Side-chain edits to a minibinder against a DUF86 domain-containing protein

The target was a DUF86 domain-containing protein from a candidate division WOR-3 bacterium.

Target sequence: MDVAGFKEVYETMQKNIEEIKTVAEKLNKYSPEDQIKLCEKIKYLFYGLAKTLVDIGNKIIVENDYRQPLNNADVFISLAEHEIINSNLIPGIKKAVLVIPKVMQSNSQEVIAIIKESMESICKCLDSFAVYYDLKEKGI

Starting minibinder sequence: SESEAEAEKKIEELKKEIADLFMELFNNPDERQSKVLDAILAKHFEKLGDALDDVEARLEILKEFKDEFEALMKAIKEEQEKKKKQ

This is the structural model for those sequences.
């Protein structure tokens, strides 16, 4: 994936992260009807964040001809082996990817809790990809 | 009501079945089949939001959701079987 293609994906993910944070923070302040609609929307957006991280990781693996991953969590292990992401991110990223099936079973309180546990790991992984594609400087 | 309680119980059972199917579907690396999964999810999360607290509507949406996941799973397995024979 070229830098221009990554920049577009990065900006879309940042927009979706902000929407999820805003909705999750204020969910109890919406009407009961809007709470239901917004809860289903943020489930889809959260799935989209996790899927996009896996998709970017797979593109990096293919571009560099790295080992083909066994599953979605293995994508991030391969990336860490090649120093694309720091290995200390793996536990949080794996948890975020593995929790997605549970999101489908979740009520609004459970979805908010999952988002709170996962969002930092998602953001740090996205930042690592931004460094890889030269959109951000390595953290000082 | 008892009918509503029965429907809620069935809804919870369907959610568990859907989550199990999703776990296998989400780990599929094929880009075309992944886009089909994405479209199924987008449609059904929107329908569930629009159904609000209508238990019977939610039940019907989840039945359809499960059926679409099962059809995609079957298609994936059939494609894998064809590749093994080639």
């Amino acid at each position: 994936m070229d830098v221009a293609g990554f920049k577009e994906v990065y900006e879309t993910m940042q927009k979706n992260i902000e929407e999820i944070k805003t909705v999750a923070e204020k969910l109890n302040k919406y009407s009961p009807e809007d709470q239901i609609k917004l809860c289903e929307k943020i489930k889809y957006l959260f799935y989209g964040l996790a899927k996009t991280l896996v998709d970017i990781g797979n593109k990096i693996i293919v571009e560099n001809d790295y080992r083909q991953p066994l599953n979605n969590a293995d994508v991030f292990i391969s990336l860490a082996e090649h120093e694309i992401i720091n290995s200390n991110l793996i536990p949080g990223i794996k948890k975020a990817v593995l929790v997605i099936p549970k999101v489908m079973q979740s009520n609004s309180q459970e979805v908010i809790a999952i988002i709170k546990e996962s969002m930092e790991s998602i953001c740090k992984c996205l930042d690592s990809f931004a460094v890889y594609y030269d959109l951000k400087e390595k953290g000082i | 009501s008892e009918s509503e309680a029965e429907a809620e119980k069935k809804i919870e059972e369907l959610k568990k079945e859907i989550a199990d199917l999703f776990m296998e579907l989400f780990n599929n690396p094929d880009e075309r089949q992944s886009k089909v999964l994405d479209a199924i999810l987008a449609k059904h999360f929107e329908k569930l939001g629009d159904a609000l607290d209508d238990v019977e509507a939610r039940l019907e949406i989840l039945k359809e959701f499960k059926d679409e996941f099962e059809a995609l799973m079957k298609a994936i397995k059939e494609e894998q079987e064809k590749k093994k024979k080639q």

Every structure and binding outcome described here was predicted by computation, and none was measured.

The first candidate introduced Asp38Gln/Phe45Met/Phe65Ala into the binder. In helix 2, Asp38 had hydrogen-bonded to target Tyr44 and Phe45 had rested against target Lys43 and Tyr44, while Phe65 in helix 3 had touched target Met104. The variant was predicted to perform far worse than the starting design. No reliable pose emerged; losing two aromatic rings may have been responsible, but the edits could not be separated.

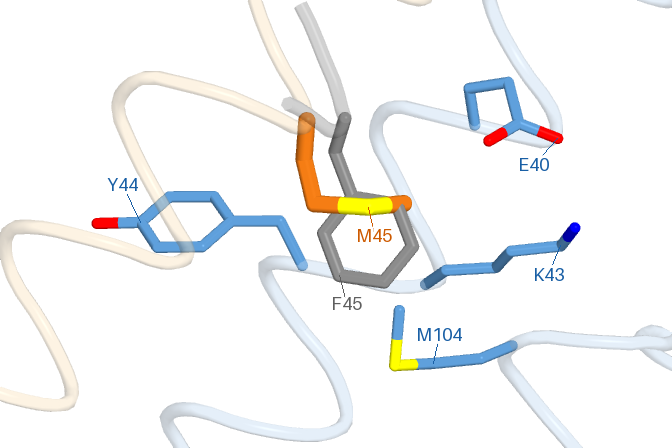
Phe45Met near target Glu40, Lys43, Tyr44 and Met104, with the old side chain gray, the new one orange and target residues blue. Only one of the repeated predictions is pictured each time, with dashes for its possible hydrogen bonds; a bond that most other predictions lack is treated as absent in the text.

Ala19Ser altered a helix 1 residue that had lain against target Pro101 and Gln105. The result was improved predicted binding, and this candidate became the working design. Ser19 stayed against target Pro101 and hydrogen-bonded to its backbone, suggesting that a hydroxyl could satisfy a polar group there with little added bulk.

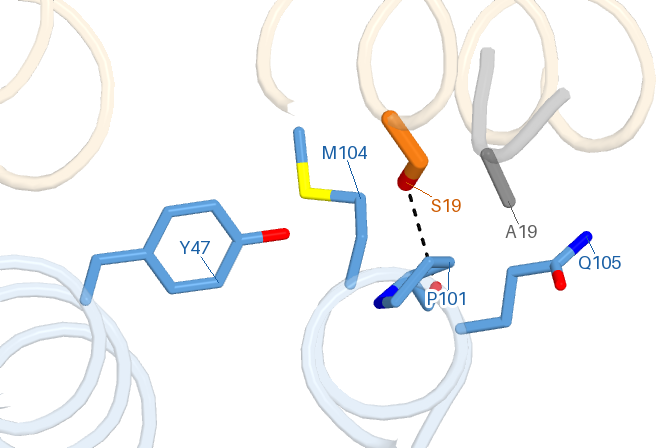
Ala19Ser with target Tyr47, Pro101, Met104 and Gln105.

Phe22Ala/Met23Glu lay one turn further along. Phe22 had contacted target Tyr47 and Ile100, while Met23 had touched target Ile100 and Pro101 and made a backbone hydrogen bond to target Asn72. In the prediction, this binder greatly underperformed the working design. Both new residues reached only target Pro101, so lost hydrophobic contact was a likely cause.

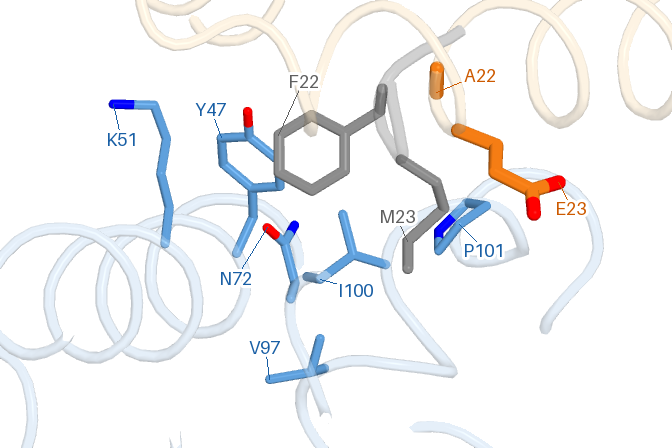
Phe22Ala/Met23Glu with target Tyr47, Lys51, Asn72, Val97, Ile100 and Pro101.

Phe22Ala was then made alone, removing the ring that met target Tyr47 and Ile100. The edit severely hurt predicted binding. The binder could no longer be placed with confidence, which implied that the ring anchored it between these residues in a way a methyl group could not.

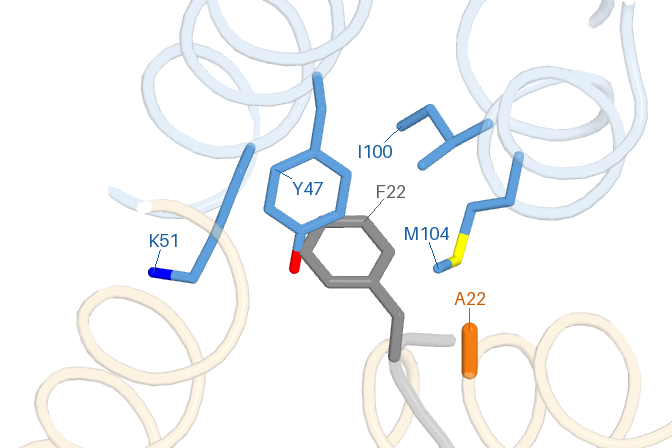
Phe22Ala with target Tyr47, Lys51, Ile100 and Met104.

Ala42Leu/Gly49Ser/Leu52Val changed helix 2 and the following loop. Ala42 had contacted target Tyr44, Gly49 had grazed target Ile36, Lys37 and Glu40, and Leu52 had leaned on target Glu33, Ile36 and Lys37. The edits made the modelled binding far worse. Leu42 and Val52 kept their predecessors' partners and Ser49 still brushed target Lys37, so local contacts did not explain the result, although binder Lys15 lost target Met104 and Gln105.

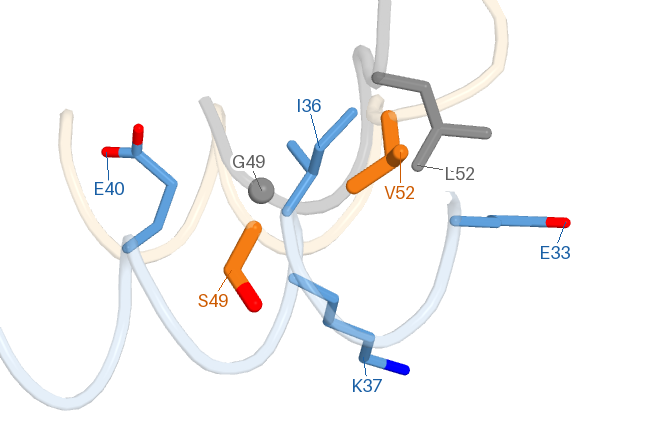
Gly49Ser/Leu52Val with target Glu33, Ile36, Lys37 and Glu40.

Phe26Trp enlarged a helix 1 ring that had sat among target Lys51, Val54, Asn72 and Ile100. Predicted binding stayed about level, and the edit was not adopted. Trp26 contacted target Tyr47, Ala50, Lys51, Val97, Ile100 and Pro101, hydrogen-bonding to the Val97 backbone and, through its own backbone, to Asn72. Losses elsewhere, including the contact between binder Met23 and target Ile100, may have offset these gains.

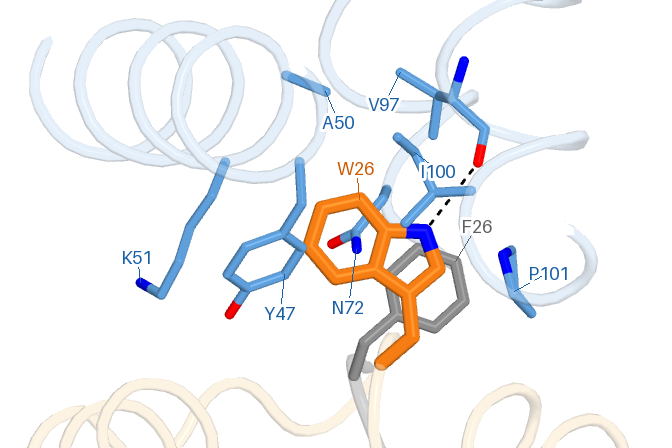
Phe26Trp with target Tyr47, Ala50, Lys51, Asn72, Val97, Ile100 and Pro101, the old binder overlaid on the new pose.

Asn28Phe replaced a residue at the end of helix 1 that had only skimmed target Asp55. The variant was predicted to perform much worse than the working design. Phe28 found no stable partner on the target; an exposed hydrophobic ring may have been unfavorable, but the contacts gave no clear reason.

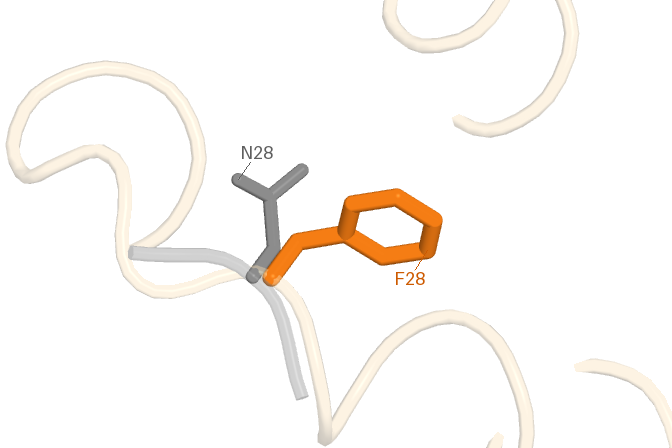
Asn28Phe, the old binder overlaid on the new pose, with no target residue near enough to draw.

Leu37Tyr changed a helix 2 residue resting against target Lys51. The outcome was far poorer predicted binding. Tyr37 still touched that lysine, but binder Asn27 lost its contact with target Val54 and its hydrogen bond to target Asn72, perhaps because the larger ring disturbed helix 1.

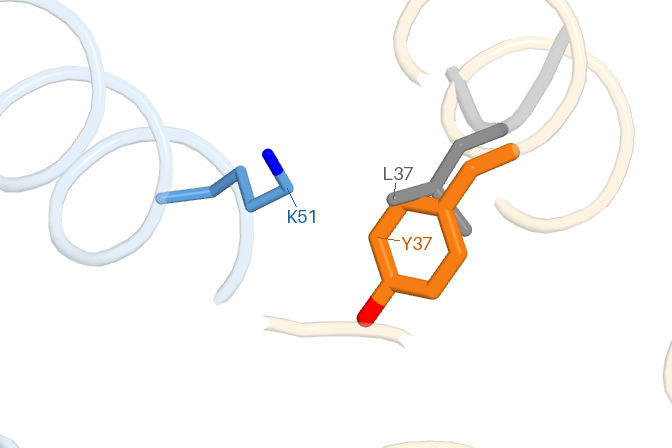
Leu37Tyr beside target Lys51.

In Glu12Asn/Leu41Asp/Asp50Trp, Leu41 of helix 2 had lain against target Tyr44, whereas Glu12 and Asp50 had only brushed target Gln105 and Lys37, respectively. The modelled binder fell far short of the working design. It adopted a different pose, with Asn12 and Asp41 making no lasting contact and Trp50 meeting the target's Lys15, Asn16, Glu19, Lys41 and Leu45. Either a charge at a hydrophobic contact or a large new ring could have driven the move.

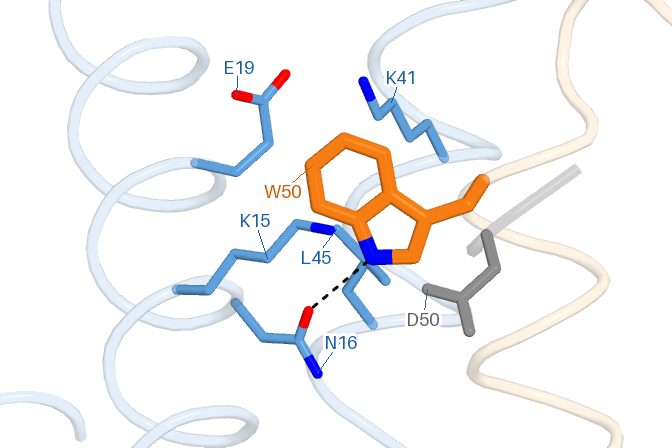
Asp50Trp with target Lys15, Asn16, Glu19, Lys41 and Leu45, the old binder overlaid on the new pose.

Ile18His/Gly49Lys/Leu52Lys replaced a helix 1 contact with target Met104 and two residues near target Ile36 and Lys37. These edits badly hurt predicted binding. No dependable pose was obtained. A more polar residue against target Met104 and added positive charge near target Lys37 were both plausible causes.

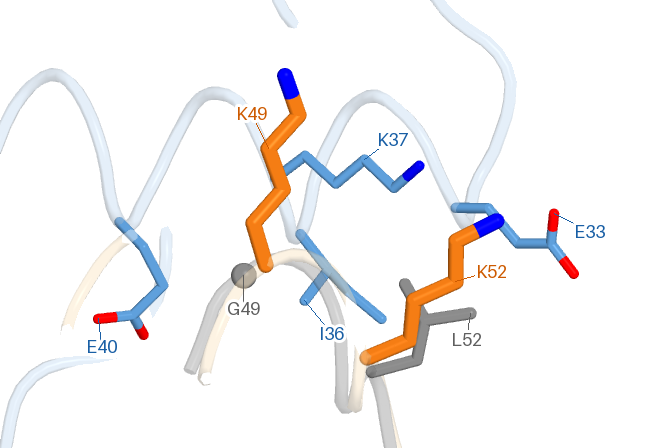
Gly49Lys/Leu52Lys with target Glu33, Ile36, Lys37 and Glu40, the variant overlaid on the earlier pose.

Met23Glu/Ser34Asp placed acids where Met23 had touched target Ile100 and Pro101 and where Ser34, in helix 2, had hydrogen-bonded to target Lys51. The pair made the computed binding worse. Glu23 retained only target Pro101. Asp34 formed a salt bridge with target Lys51 but sat near target Asp55, whose repulsion may have outweighed that attraction.

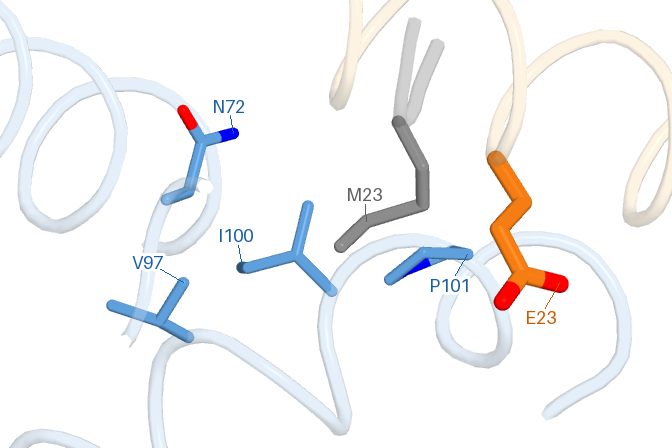
Met23Glu with target Asn72, Val97, Ile100 and Pro101.

Ser34Asp/Lys77Leu again replaced the serine bonded to target Lys51, together with a helix 3 lysine that lacked a steady partner on the target. Predicted binding dropped sharply. Asp34 once more lay near both target Lys51 and Asp55, and Leu77 remained unengaged. Charge repulsion or an effect within the binder could have contributed.

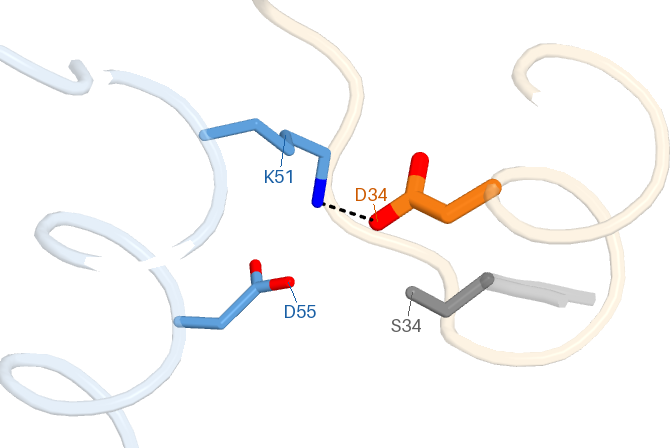
Ser34Asp with target Lys51 and Asp55.

Glu13Lys/Phe22Ala combined a charge reversal outside the interface with removal of the ring facing target Tyr47 and Ile100. The variant performed far worse in prediction than the working design. Lys13 made no stable contact and Ala22 touched only target Pro101, consistent with the cost of Phe22Ala alone.

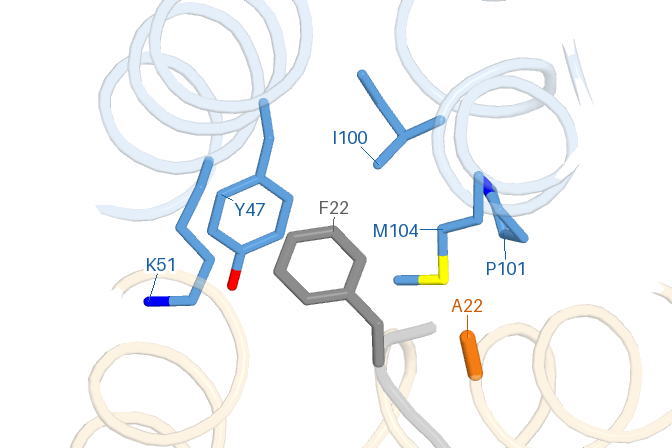
Phe22Ala with target Tyr47, Lys51, Ile100, Pro101 and Met104.

Met23Glu/Phe26Trp joined two earlier edits. Met23 had contacted target Asn72, Ile100 and Pro101, and Phe26 target Lys51, Val54, Asn72 and Ile100. This binder was predicted to outperform the working design, and both edits were carried forward. Trp26 repeated its broad contacts and its hydrogen bond to the target Val97 backbone, Glu23 touched target Pro101, and binder Ser19 gained a hydrogen bond to target Gln105. Since Phe26Trp alone had been neutral, glutamate appeared to help alongside tryptophan, possibly because the larger ring covered the hydrophobic surface and left position 23 better suited to a polar residue.

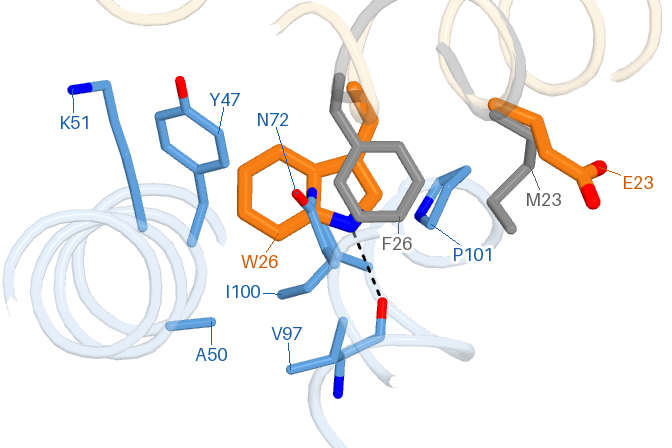
Met23Glu/Phe26Trp with target Tyr47, Ala50, Lys51, Asn72, Val97, Ile100 and Pro101, the old binder overlaid on the new pose.

Ala42Lys/Leu62Ser changed the alanine against target Tyr44 and a helix 3 leucine that had grazed target Met104. The result was poorer predicted binding than in the new working design. Lys42 still met target Tyr44, Ser62 had no steady contact, and binder Ser19 lost its bond to target Gln105. Serine may have loosened the binder's own packing, although neither edit was isolated.

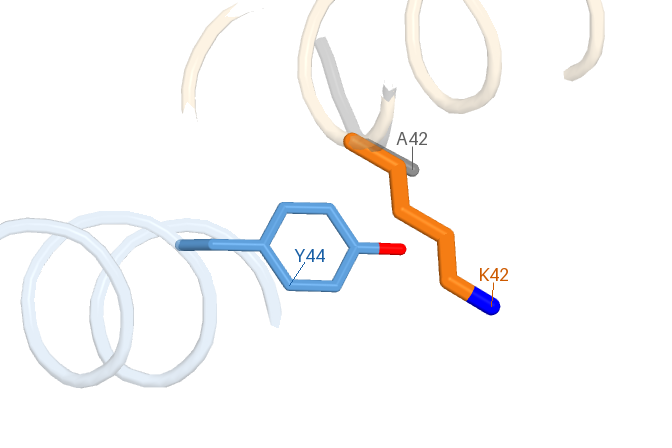
Ala42Lys beside target Tyr44.

Lys15Ala/Ser34Asp altered binder Lys15, which had rested on target Met104, and Ser34, by then only lightly touching target Tyr47 and Lys51. The modelled binder underperformed the working design. Ala15 scarcely reached target Met104 and Gln105, while Asp34 again bridged to target Lys51 close to Asp55. Both reduced packing and repulsion were possible explanations.

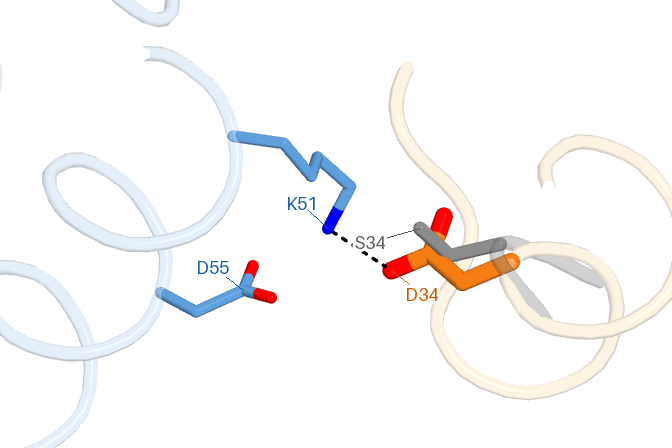
Ser34Asp near target Lys51 and Asp55.

Pro29Ala/Leu52Gly/Phe69Met changed two loop residues and one in helix 3. Only Leu52 had steadily contacted the target in the working design, at Glu33, Ile36 and Lys37. The edits helped predicted binding and were all retained. Gly52 merely brushed target Ile36, and Ala29 and Met69 remained unengaged. Contacts did not account for the gain, which may have reflected altered loop geometry or internal packing.

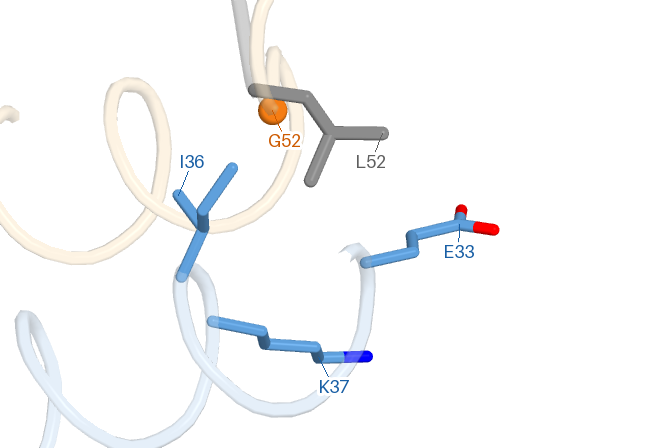
Leu52Gly with target Glu33, Ile36 and Lys37.

The best design overall thus carried Ala19Ser/Met23Glu/Phe26Trp/Pro29Ala/Leu52Gly/Phe69Met. It had a confidently modelled interface and was predicted to bind far better than the starting design.

Final sequence: SESEAEAEKKIEELKKEISDLFEELWNNADERQSKVLDAILAKHFEKLGDAGDDVEARLEILKEFKDEMEALMKAIKEEQEKKKKQ

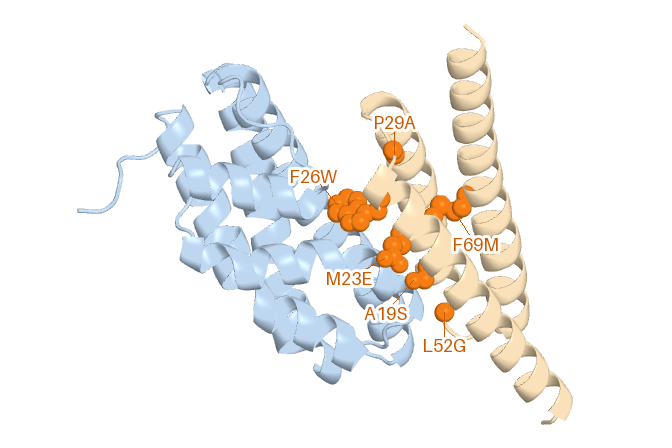
The final complex, with the target pale blue, the binder pale orange and side chains differing from the start as orange spheres.

Overall, the predictions favored aromatic anchors on binder helix 1: phenylalanine at position 22 against target Tyr47, Ile100 and Pro101, and tryptophan at 26 reaching the target Val97 backbone, provided glutamate accompanied it at 23. They also favored a small hydrogen-bond donor at 19, facing the target Pro101 backbone. The best design kept Lys15, Ile18 and Phe65 around target Met104 and hydrophobic Leu41, Ala42 and Phe45 around target Tyr44, with Asp50 paired to target Lys37, although these positions were edited only in combination. A large side chain at 52 appeared dispensable.

The predictions disfavored reducing binder Phe22 to alanine and introducing phenylalanine at 28 or tyrosine at 37. Less certainly, since other edits accompanied them, they disfavored charged residues facing target Tyr44 and aspartate at binder position 34, where a salt bridge to target Lys51 came with a close approach to target Asp55.